Antibody Fv substitutions against TsaE

The target is tRNA threonylcarbamoyladenosine biosynthesis protein TsaE.

Target sequence (residues unprefixed): MSVRQELLLPDLAAMEAWGAQIAQNLRAGDVVALEGGLGAGKTTLARAIIRAMGHEGEVPSPSFAIIEVYDALPLPLVHADFYRLSHPAEAEELGLEDYRAGGVLLAEWPTHAGGFAHEAGCLSITLEFMEDGRRAIVEAGEDWLGRLPCL

Starting Fv (heavy chain H: and light chain L:, each numbered sequentially): VH: QVQLQQSGPRLVRPSQTLSLTCAISGDSSTTSGKLWSWIRQSPSRGLEWLGRTDVGGIQENYYAVSVKSRITVNPDTSRNQFTLQLNSVTPEDTALYYCAREVITDSDSVVVDYWGQGTLVTVSS VL: QSALTQPASVSGSPGQSITISCTGTSSNIGWGEYVSWYQQHPDKAPKVLLYDVSKRASGVSSRFSGSKSGNTASLTISGLQAEDQADYHCSSLGPGDALVFGGGTKLTVL

The two are predicted to dock like this:
Amino acid sequence: MSVRQELLLPDLAAMEAWGAQIAQNLRAGDVVALEGGLGAGKTTLARAIIRAMGHEGEVPSPSFAIIEVYDALPLPLVHADFYRLSHPAEAEELGLEDYRAGGVLLAEWPTHAGGFAHEAGCLSITLEFMEDGRRAIVEAGEDWLGRLPCL
Amino acid sequence: QVQLQQSGPRLVRPSQTLSLTCAISGDSSTTSGKLWSWIRQSPSRGLEWLGRTDVGGIQENYYAVSVKSRITVNPDTSRNQFTLQLNSVTPEDTALYYCAREVITDSDSVVVDYWGQGTLVTVSS
Amino acid sequence: QSALTQPASVSGSPGQSITISCTGTSSNIGWGEYVSWYQQHPDKAPKVLLYDVSKRASGVSSRFSGSKSGNTASLTISGLQAEDQADYHCSSLGPGDALVFGGGTKLTVL
């Protein structure tokens, strides 16, 4: 059973603060699955999380590389963008399970890789345009229960 | 050097289908990270994005709400082309039509980096 | 109506700097949505000048610069030249991943 909650993100600062809260609560084996349109803020939230985990420097979009690795962080992280995958089997061919082992997977367009919502450690976030900013729809797996302070 | 060459009729009768073709040179229609689109321009509406195709994506709704019920944008990968079909045209569809290449930026936004030469299409009886 | 508002016209003299505004709302530019700018000479297709608010496209003069504050993105042209006389369009993504264009600004070089 997953928990579903909604969060309003009225500006970029709210998005960045929320990314920091997520980062503080990540554990090895977790997935943060990001859904939403091209301009909805998925990469913005991903960058906020990566920076809050201690990365300094550029956070390139993984749109072309598909996978960007941050293994020097105290909690290793892989940032993946599956937009261009035509079939979920292509994620296996990329070696995704080897990349995510022992760390966190931060996945944009997760359904293109077959989805992760069935995993107990998955935090699924859908970002939507709103008249006054963005809305986040959060569905948390069982391992996330009690982890997020404002849910 | 990427070039986009447009072809198709310049006069279309009301209620018919407007069909335009865009031939791509200097790039492949299947290149990852590139999106192929149609944009039109008129004095009353300015620049108006119509829709795009995305080879390799599995998302469906790539069309502007205003034309969604009448438009199709299709790749023709064997000819390195893509097409616009706009059904049931009216005089309101008279405009200068451009094909275009879109690029997804590092910020997950979109920029149009190449435009075709433009085709003025008149819808009149 | 476009969700992005530009002045219909601006003018300047050679050597001056001018600024063209593109005003959106708190849900697009004000939230943090990125803006691109296009130059269009008469009877020509538009061509990209800037993307991601301030990044110059390849081959674009450093006289063109971009910024954003609040709900407004701005294109600044320094050292105005006669060849800069053109229409200028801003754009951003909107709902449904559609591109939205401003109404355009005609720049006259006096």

All structures and binding effects here are computed by a model, and none is measured.

1. The first candidate is H:Gly33Glu + H:Gly56Asp, at CDR-H1 and CDR-H2 glycines with no lasting target contact. It is predicted to bind about as strongly as the starting design, which remains the template, the best design so far and the base for the next candidate. H:Glu33 forms a salt bridge with Arg84 and H:Gln59 meets Tyr83, while H:Asp56 finds no partner. The bridge may only just repay the cost of desolvating its charges.

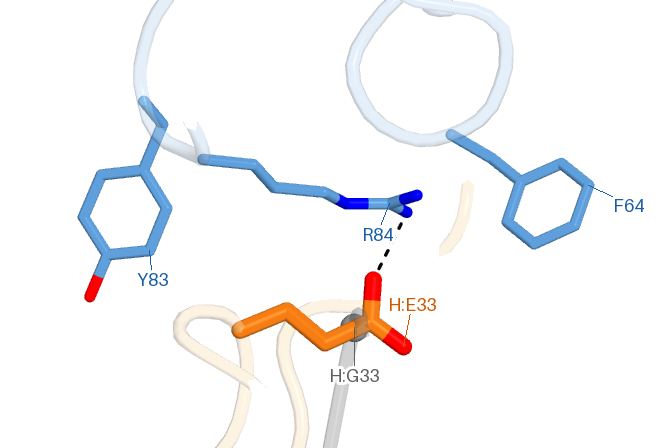
H:Gly33Glu near Phe64, Tyr83 and Arg84, with the old side chain gray, the new one orange and target residues blue. In every panel, a dashed line is a polar contact in that particular model; the text follows the consensus of the predictions, so the two can differ.

2. H:Ile58Phe + H:Asp106Glu changes an unengaged CDR-H2 isoleucine and a CDR-H3 aspartate whose backbone hydrogen-bonds to Arg47. With this pair, the modelled association seems to hold, and the template is unchanged. H:Phe58 reaches His112, while H:Glu106 rests against Phe64 and gives up the Arg47 bond. Gains and losses may cancel.

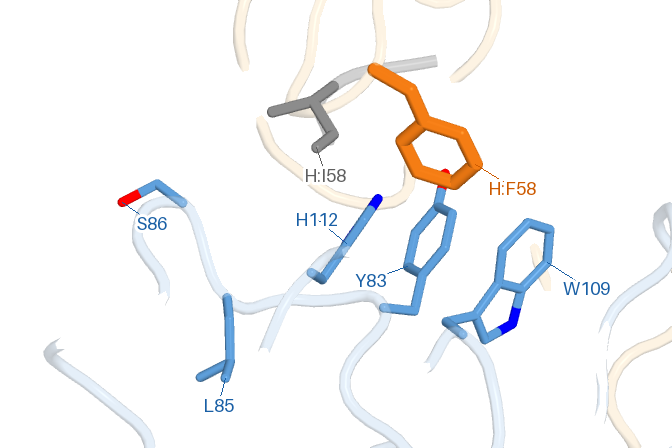
H:Ile58Phe with the target's Tyr83, Trp109 and His112.

3. L:Trp31Phe alters a CDR-L1 tryptophan that hydrogen-bonds to the Leu9 backbone and lies against Asp11, Met15, Gly133 and Arg134. The model estimates that it boosts binding, and it becomes the template. Phenylalanine trades Leu9 and Gly133 for the helix residues Leu12 and Thr44. Elsewhere, L:Glu33 gains Phe129, L:Pro95 gains Met130, and L:Asp97 bonds to the Gly39 backbone. The smaller, nonpolar ring probably fits this partly hydrophobic site better, letting the light chain settle closer.

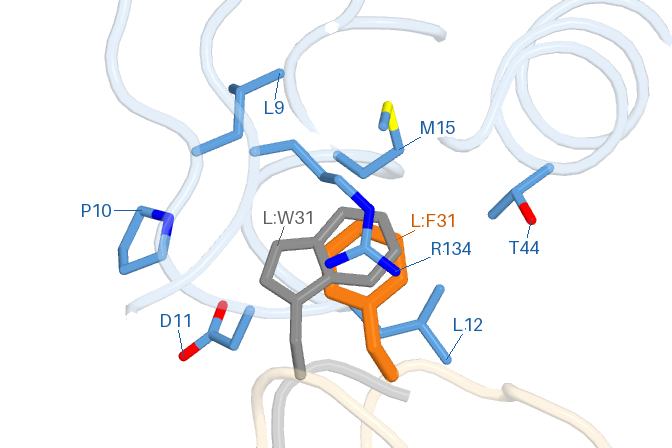
L:Trp31Phe among Leu9, Asp11, Leu12, Met15, Thr44 and Arg134.

4. H:Gly33Arg + L:Glu33Met replaces the free CDR-H1 glycine and a CDR-L1 glutamate that touches Phe129 and pairs with Arg134. Predicted binding is about as strong as the template's, so neither substitution is kept. In a shifted pose, H:Arg33 lies against Tyr83 and Trp109, and L:Met33 against Gly39 and Phe129. The added packing may offset the loss of the salt bridge and of H:Ile104's contact with Tyr83.

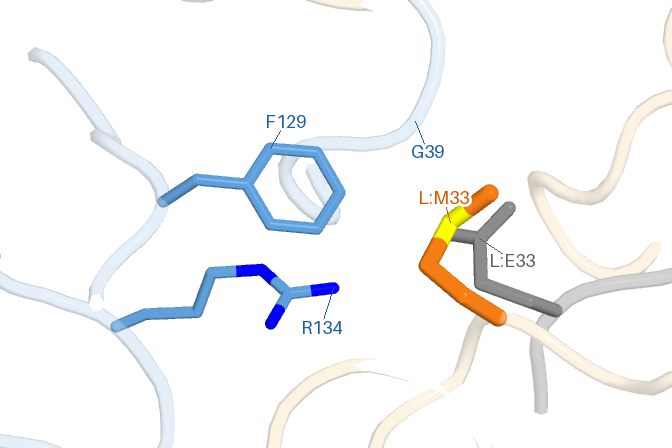
L:Glu33Met beside Gly39, Phe129 and Arg134.

5. H:Gly33Glu + L:Pro95Leu changes the same glycine and a CDR-L3 proline that sits against the loop residues Phe129, Met130 and Glu131. The computed association seems to deteriorate, and the template stands. H:Glu33 touches Arg84 without a salt bridge, L:Leu95 misses Glu131, and L:Asp97 loses its Gly39 bond. Removing proline may loosen CDR-L3, though this pair cannot separate the two effects.

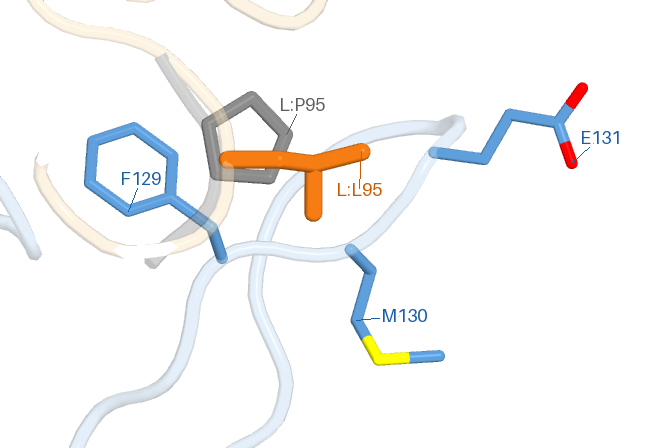
L:Pro95Leu beside Phe129, Met130 and Glu131.

6. L:Pro95Met changes only that proline facing Phe129 to Glu131. By the model's estimate it diminishes binding, so it is dropped. Methionine keeps Phe129 and Glu131 but loses Met130, and L:Phe31 exchanges Leu12 for Gly133. A flexible hydrophobic chain is apparently no substitute for a compact ring that restrains the backbone.

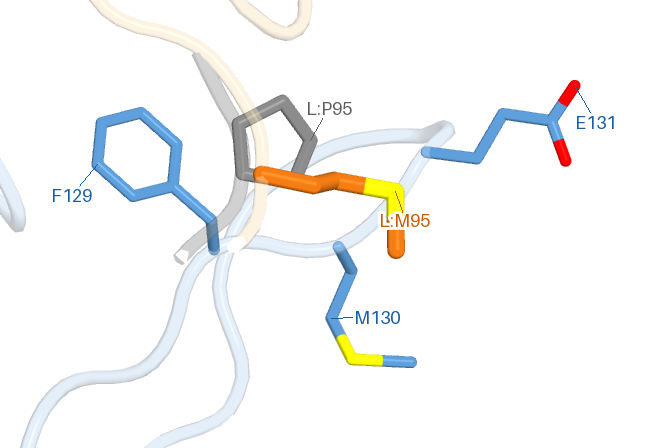
L:Pro95Met with Phe129, Met130 and Glu131.

7. L:Pro95Ser puts a small polar residue against the same target loop. This candidate is predicted to bind less strongly than the template and is set aside. Serine only grazes Phe129. Although H:Ser32 picks up Arg84, L:Glu33 leaves Phe129, and the hydrogen bonds from L:Asp97 to Gly39 and H:Asp108 to Ser61 disappear. Since small and large replacements both fall short, crowding alone is an unlikely explanation.

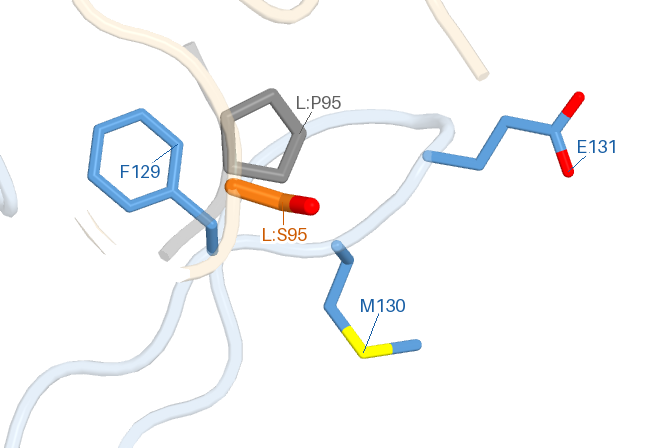
L:Pro95Ser near Phe129, Met130 and Glu131.

8. H:Asp108Lys + L:Pro95Ser combines that serine with a CDR-H3 charge reversal. H:Asp108 hydrogen-bonds to Thr43 and Ser61, close to the like-charged Asp81 and Glu108. With both substitutions, the modelled association seems to deteriorate sharply, and the template stays. Lysine pairs with Asp81 and bonds to Ser63, while L:Ser95 contacts only Phe129. The drop exceeds that for serine alone, suggesting that lysine adds its own cost, perhaps because its long chain fits poorly where aspartate sat.

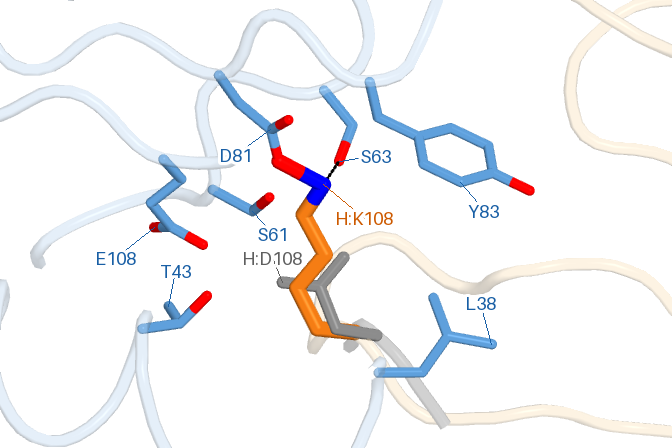
H:Asp108Lys among Thr43, Ser61, Ser63, Asp81 and Glu108.

9. H:Asp54Tyr enlarges a CDR-H2 residue that just brushes Tyr83. The model estimates diminished binding, so aspartate is retained. The new tyrosine leans on Tyr83 and hydrogen-bonds to its backbone, but L:Pro95 loses Met130 and Glu131, and L:Asp97 loses Gly39. Bulk on the heavy-chain side may lever CDR-L3 away from its partners.

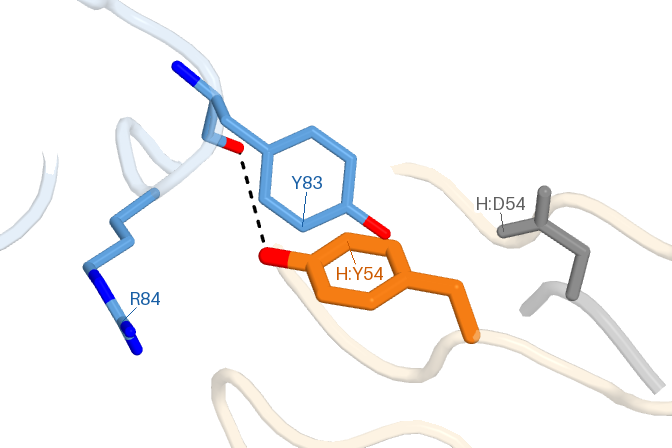
H:Asp54Tyr beside Tyr83 and Arg84.

10. H:Val110Ile + L:Asp97Glu lengthens two CDR3 side chains. The valine skims Leu38, while the aspartate lies against Gly37 and Leu38 and bonds to the backbone of Leu38 and Gly39. The candidate is expected to bind less strongly than the template and is not kept. H:Ile110 meets Leu38 more fully, and L:Glu97 bonds to Gly37 and Leu38, leaving Gly39. Extra length may be awkward against this glycine-rich loop, but either substitution could be responsible.

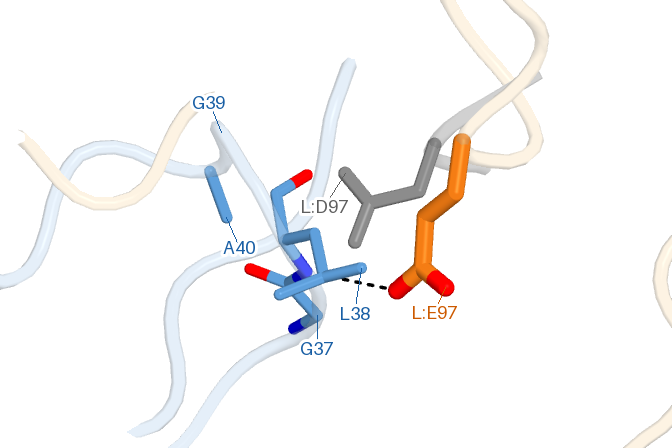
L:Asp97Glu along Gly37, Leu38, Gly39 and Ala40.

11. H:Gly33Lys puts a positive charge on the unengaged CDR-H1 glycine. With it, the predicted association seems to deteriorate, and glycine stays. Lysine forms a salt bridge with Asp81 and touches Tyr83, but the pose moves. H:Asp54 gains Tyr83 and H:Asp106 gains Arg47, while L:Phe31 swaps Leu12 for Pro10 and L:Pro95 loses Met130 and Glu131. The disturbed light-chain packing plausibly outweighs the heavy chain's gains.

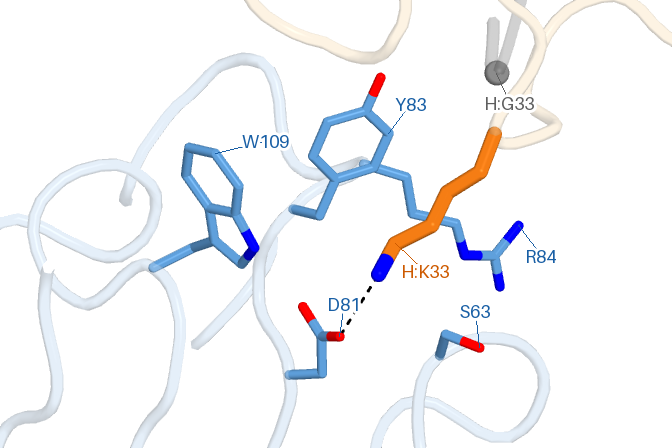
H:Gly33Lys near Asp81, Tyr83, Arg84 and Trp109.

12. L:Phe31Tyr + L:Pro95Asn adds a hydroxyl to the ring lying among Asp11, Leu12, Met15, Thr44 and Arg134, and replaces the proline facing Phe129 to Glu131. The model estimates greatly diminished binding, leaving the template in place. The pose shifts and L:Asn95 scarcely reaches Phe129. L:Tyr31, like the earlier tryptophan, bonds to the Leu9 backbone and misses Leu12 and Thr44. A hydrogen-bond donor may hold the ring in a poorer position, although its share of the loss is not isolated.

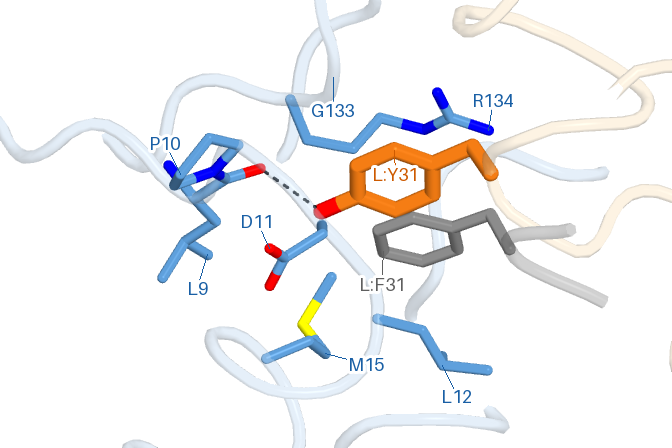
L:Phe31Tyr among Leu9, Pro10, Leu12, Met15 and Arg134.

13. H:Leu35Lys + L:Ser27Glu introduces a charge into each CDR1. The leucine has marginal contact with Tyr83, while the serine touches Asp132 and makes hydrogen bonds with Glu131 and Arg134. This candidate is predicted to bind far less strongly than the template and is discarded. It cannot be placed reliably on the target, so contacts offer no explanation. Glutamate might be repelled by Glu131 and Asp132, or lysine might disturb the antibody's own packing.

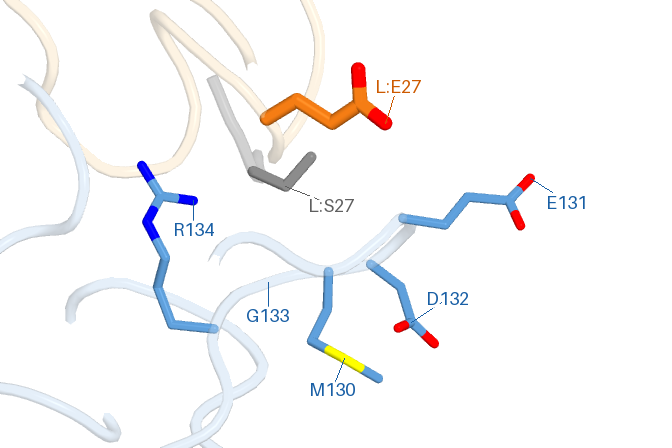
L:Ser27Glu with Glu131, Asp132 and Arg134.

14. L:Pro95Leu now appears alone, at the proline that contacts Phe129, Met130 and Glu131. The modelled association seems to deteriorate, so proline remains. Leucine retains only Phe129, and L:Glu33 loses its contact with that ring. This substitution could therefore account for the result of candidate 5, and it again suggests that proline's shape and rigidity matter.

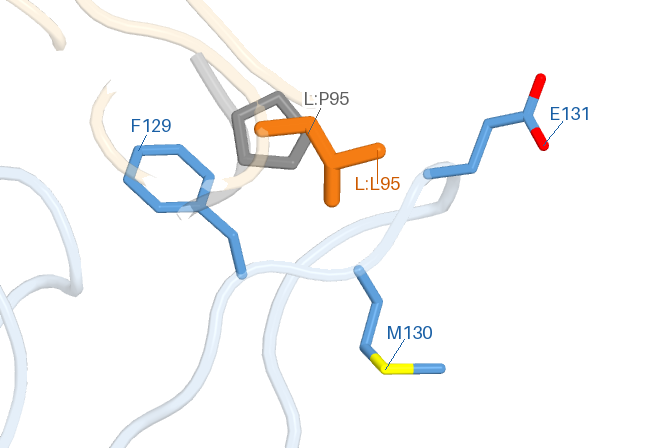
L:Pro95Leu facing Phe129, Met130 and Glu131.

15. L:Leu93Ile + L:Asp97Ser changes two CDR-L3 residues that contact Leu38, the aspartate also touching Gly37 and bonding to Gly39. The model estimates that the pair boosts binding, making it the new template. In a shifted pose, L:Ile93 covers Leu38 and Gly39, and L:Ser97 keeps the bond to the Leu38 backbone. H:Asp106 gains a salt bridge and a backbone hydrogen bond with Arg47, plus a bond to the Ser61 backbone. Meanwhile H:Asp108 releases Thr43 and Ser61, and L:Ser27 releases Glu131. A more compact CDR-L3 surface may let the whole Fv sit better, but the credit belongs to the pair.

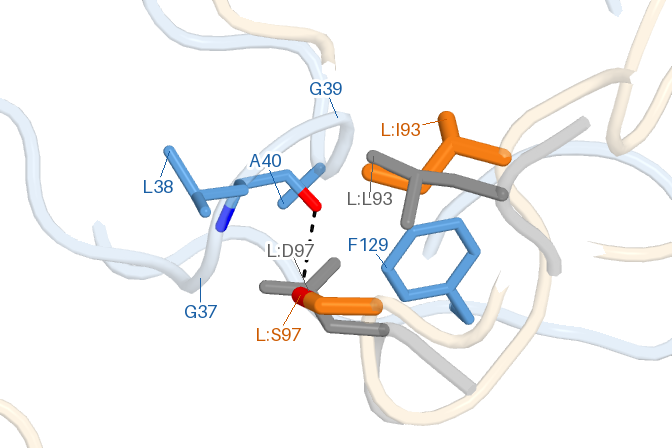
L:Leu93Ile + L:Asp97Ser beside Gly37, Leu38, Gly39 and Phe129.

16. H:Ile104Arg + L:Tyr34Phe changes a CDR-H3 isoleucine resting on Leu38 and Tyr83, and a CDR-L1 tyrosine that touches Gly39 and bonds to its backbone. The candidate is predicted to bind more strongly than the template and replaces it. Arginine preserves the isoleucine's contacts and adds a salt bridge with Asp81. L:Phe34 stays on Gly39 without the hydrogen bond, and L:Ser26 gains a bond to the Gly133 backbone. Reaching Asp81 without sacrificing packing is a plausible benefit, though neither substitution is tested alone.

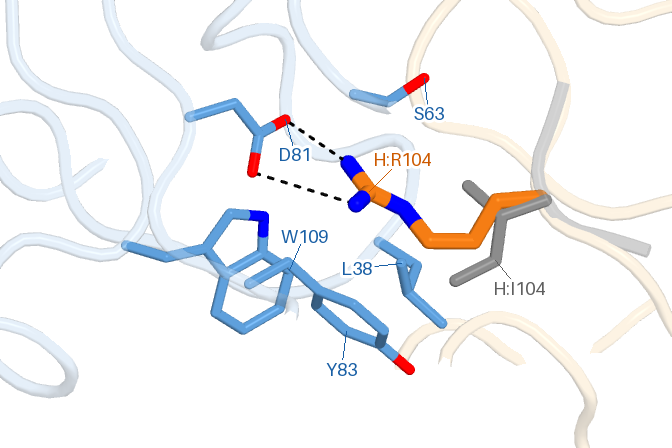
H:Ile104Arg among Leu38, Asp81 and Tyr83.

17. H:Asp106Gln + L:Ser97Tyr neutralizes the aspartate engaging Arg47 and Ser61, and enlarges the serine bonded to Leu38. With these, the computed association seems to deteriorate, and the template is retained. Glutamine keeps the hydrogen bonds but not the salt bridge. L:Tyr97 bonds to the Gly37 backbone and spreads over Leu38 and Phe129, while L:Ser27 loses a bond to Arg134 and L:Phe31 leaves Leu12. Lost charge pairing, added bulk or both may explain the decline.

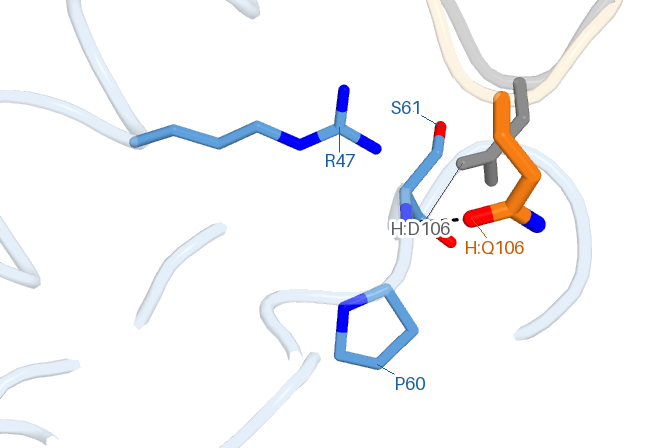
H:Asp106Gln near Arg47, Pro60 and Ser61.

The best design overall is candidate 16, carrying H:Ile104Arg + L:Trp31Phe + L:Tyr34Phe + L:Leu93Ile + L:Asp97Ser. It is predicted to bind far better than the start, with a confidently modelled interface.

Final sequence: VH: QVQLQQSGPRLVRPSQTLSLTCAISGDSSTTSGKLWSWIRQSPSRGLEWLGRTDVGGIQENYYAVSVKSRITVNPDTSRNQFTLQLNSVTPEDTALYYCAREVRTDSDSVVVDYWGQGTLVTVSS VL: QSALTQPASVSGSPGQSITISCTGTSSNIGFGEFVSWYQQHPDKAPKVLLYDVSKRASGVSSRFSGSKSGNTASLTISGLQAEDQADYHCSSIGPGSALVFGGGTKLTVL

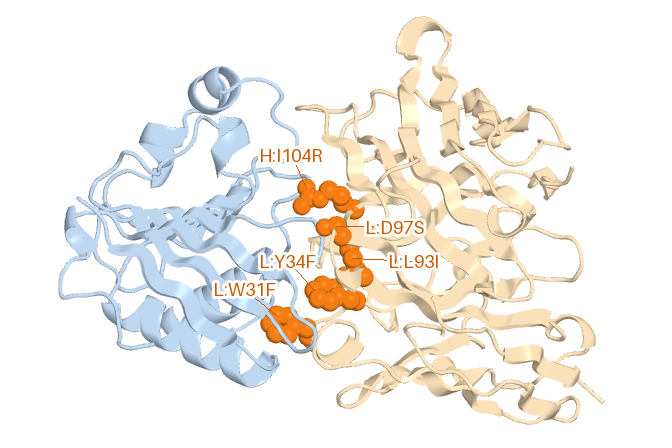
The final complex, with the target pale blue, the binder pale orange and side chains that differ from the start as orange spheres.

Against TsaE, the predictions most clearly favor phenylalanine at L:31, beside Leu12 and Met15, and proline at L:95, against Phe129. Single substitutions support both. Evidence from pairs favors nonpolar L:Ile93 and L:Phe34 with a small hydrogen-bonding L:Ser97 around Leu38 and Gly39. It also favors complementary charges in CDR-H3, with H:Arg104 reaching along Leu38 and Tyr83 to Asp81, and H:Asp106 meeting Arg47. In the final model, H:Asp108 pairs with Lys42, and the small polar L:Ser26 and L:Ser27 hydrogen-bond to the stretch from Met130 to Arg134.

The predictions disfavor replacing L:Pro95, tyrosine at H:54, and lysine at H:33 or, probably, H:108. Larger residues at L:97, tyrosine at L:31 and new charges at H:35 and L:27 are suspect, though seen only in pairs. A new salt bridge or hydrogen bond is not enough in these models, so check what it costs the light chain's packing.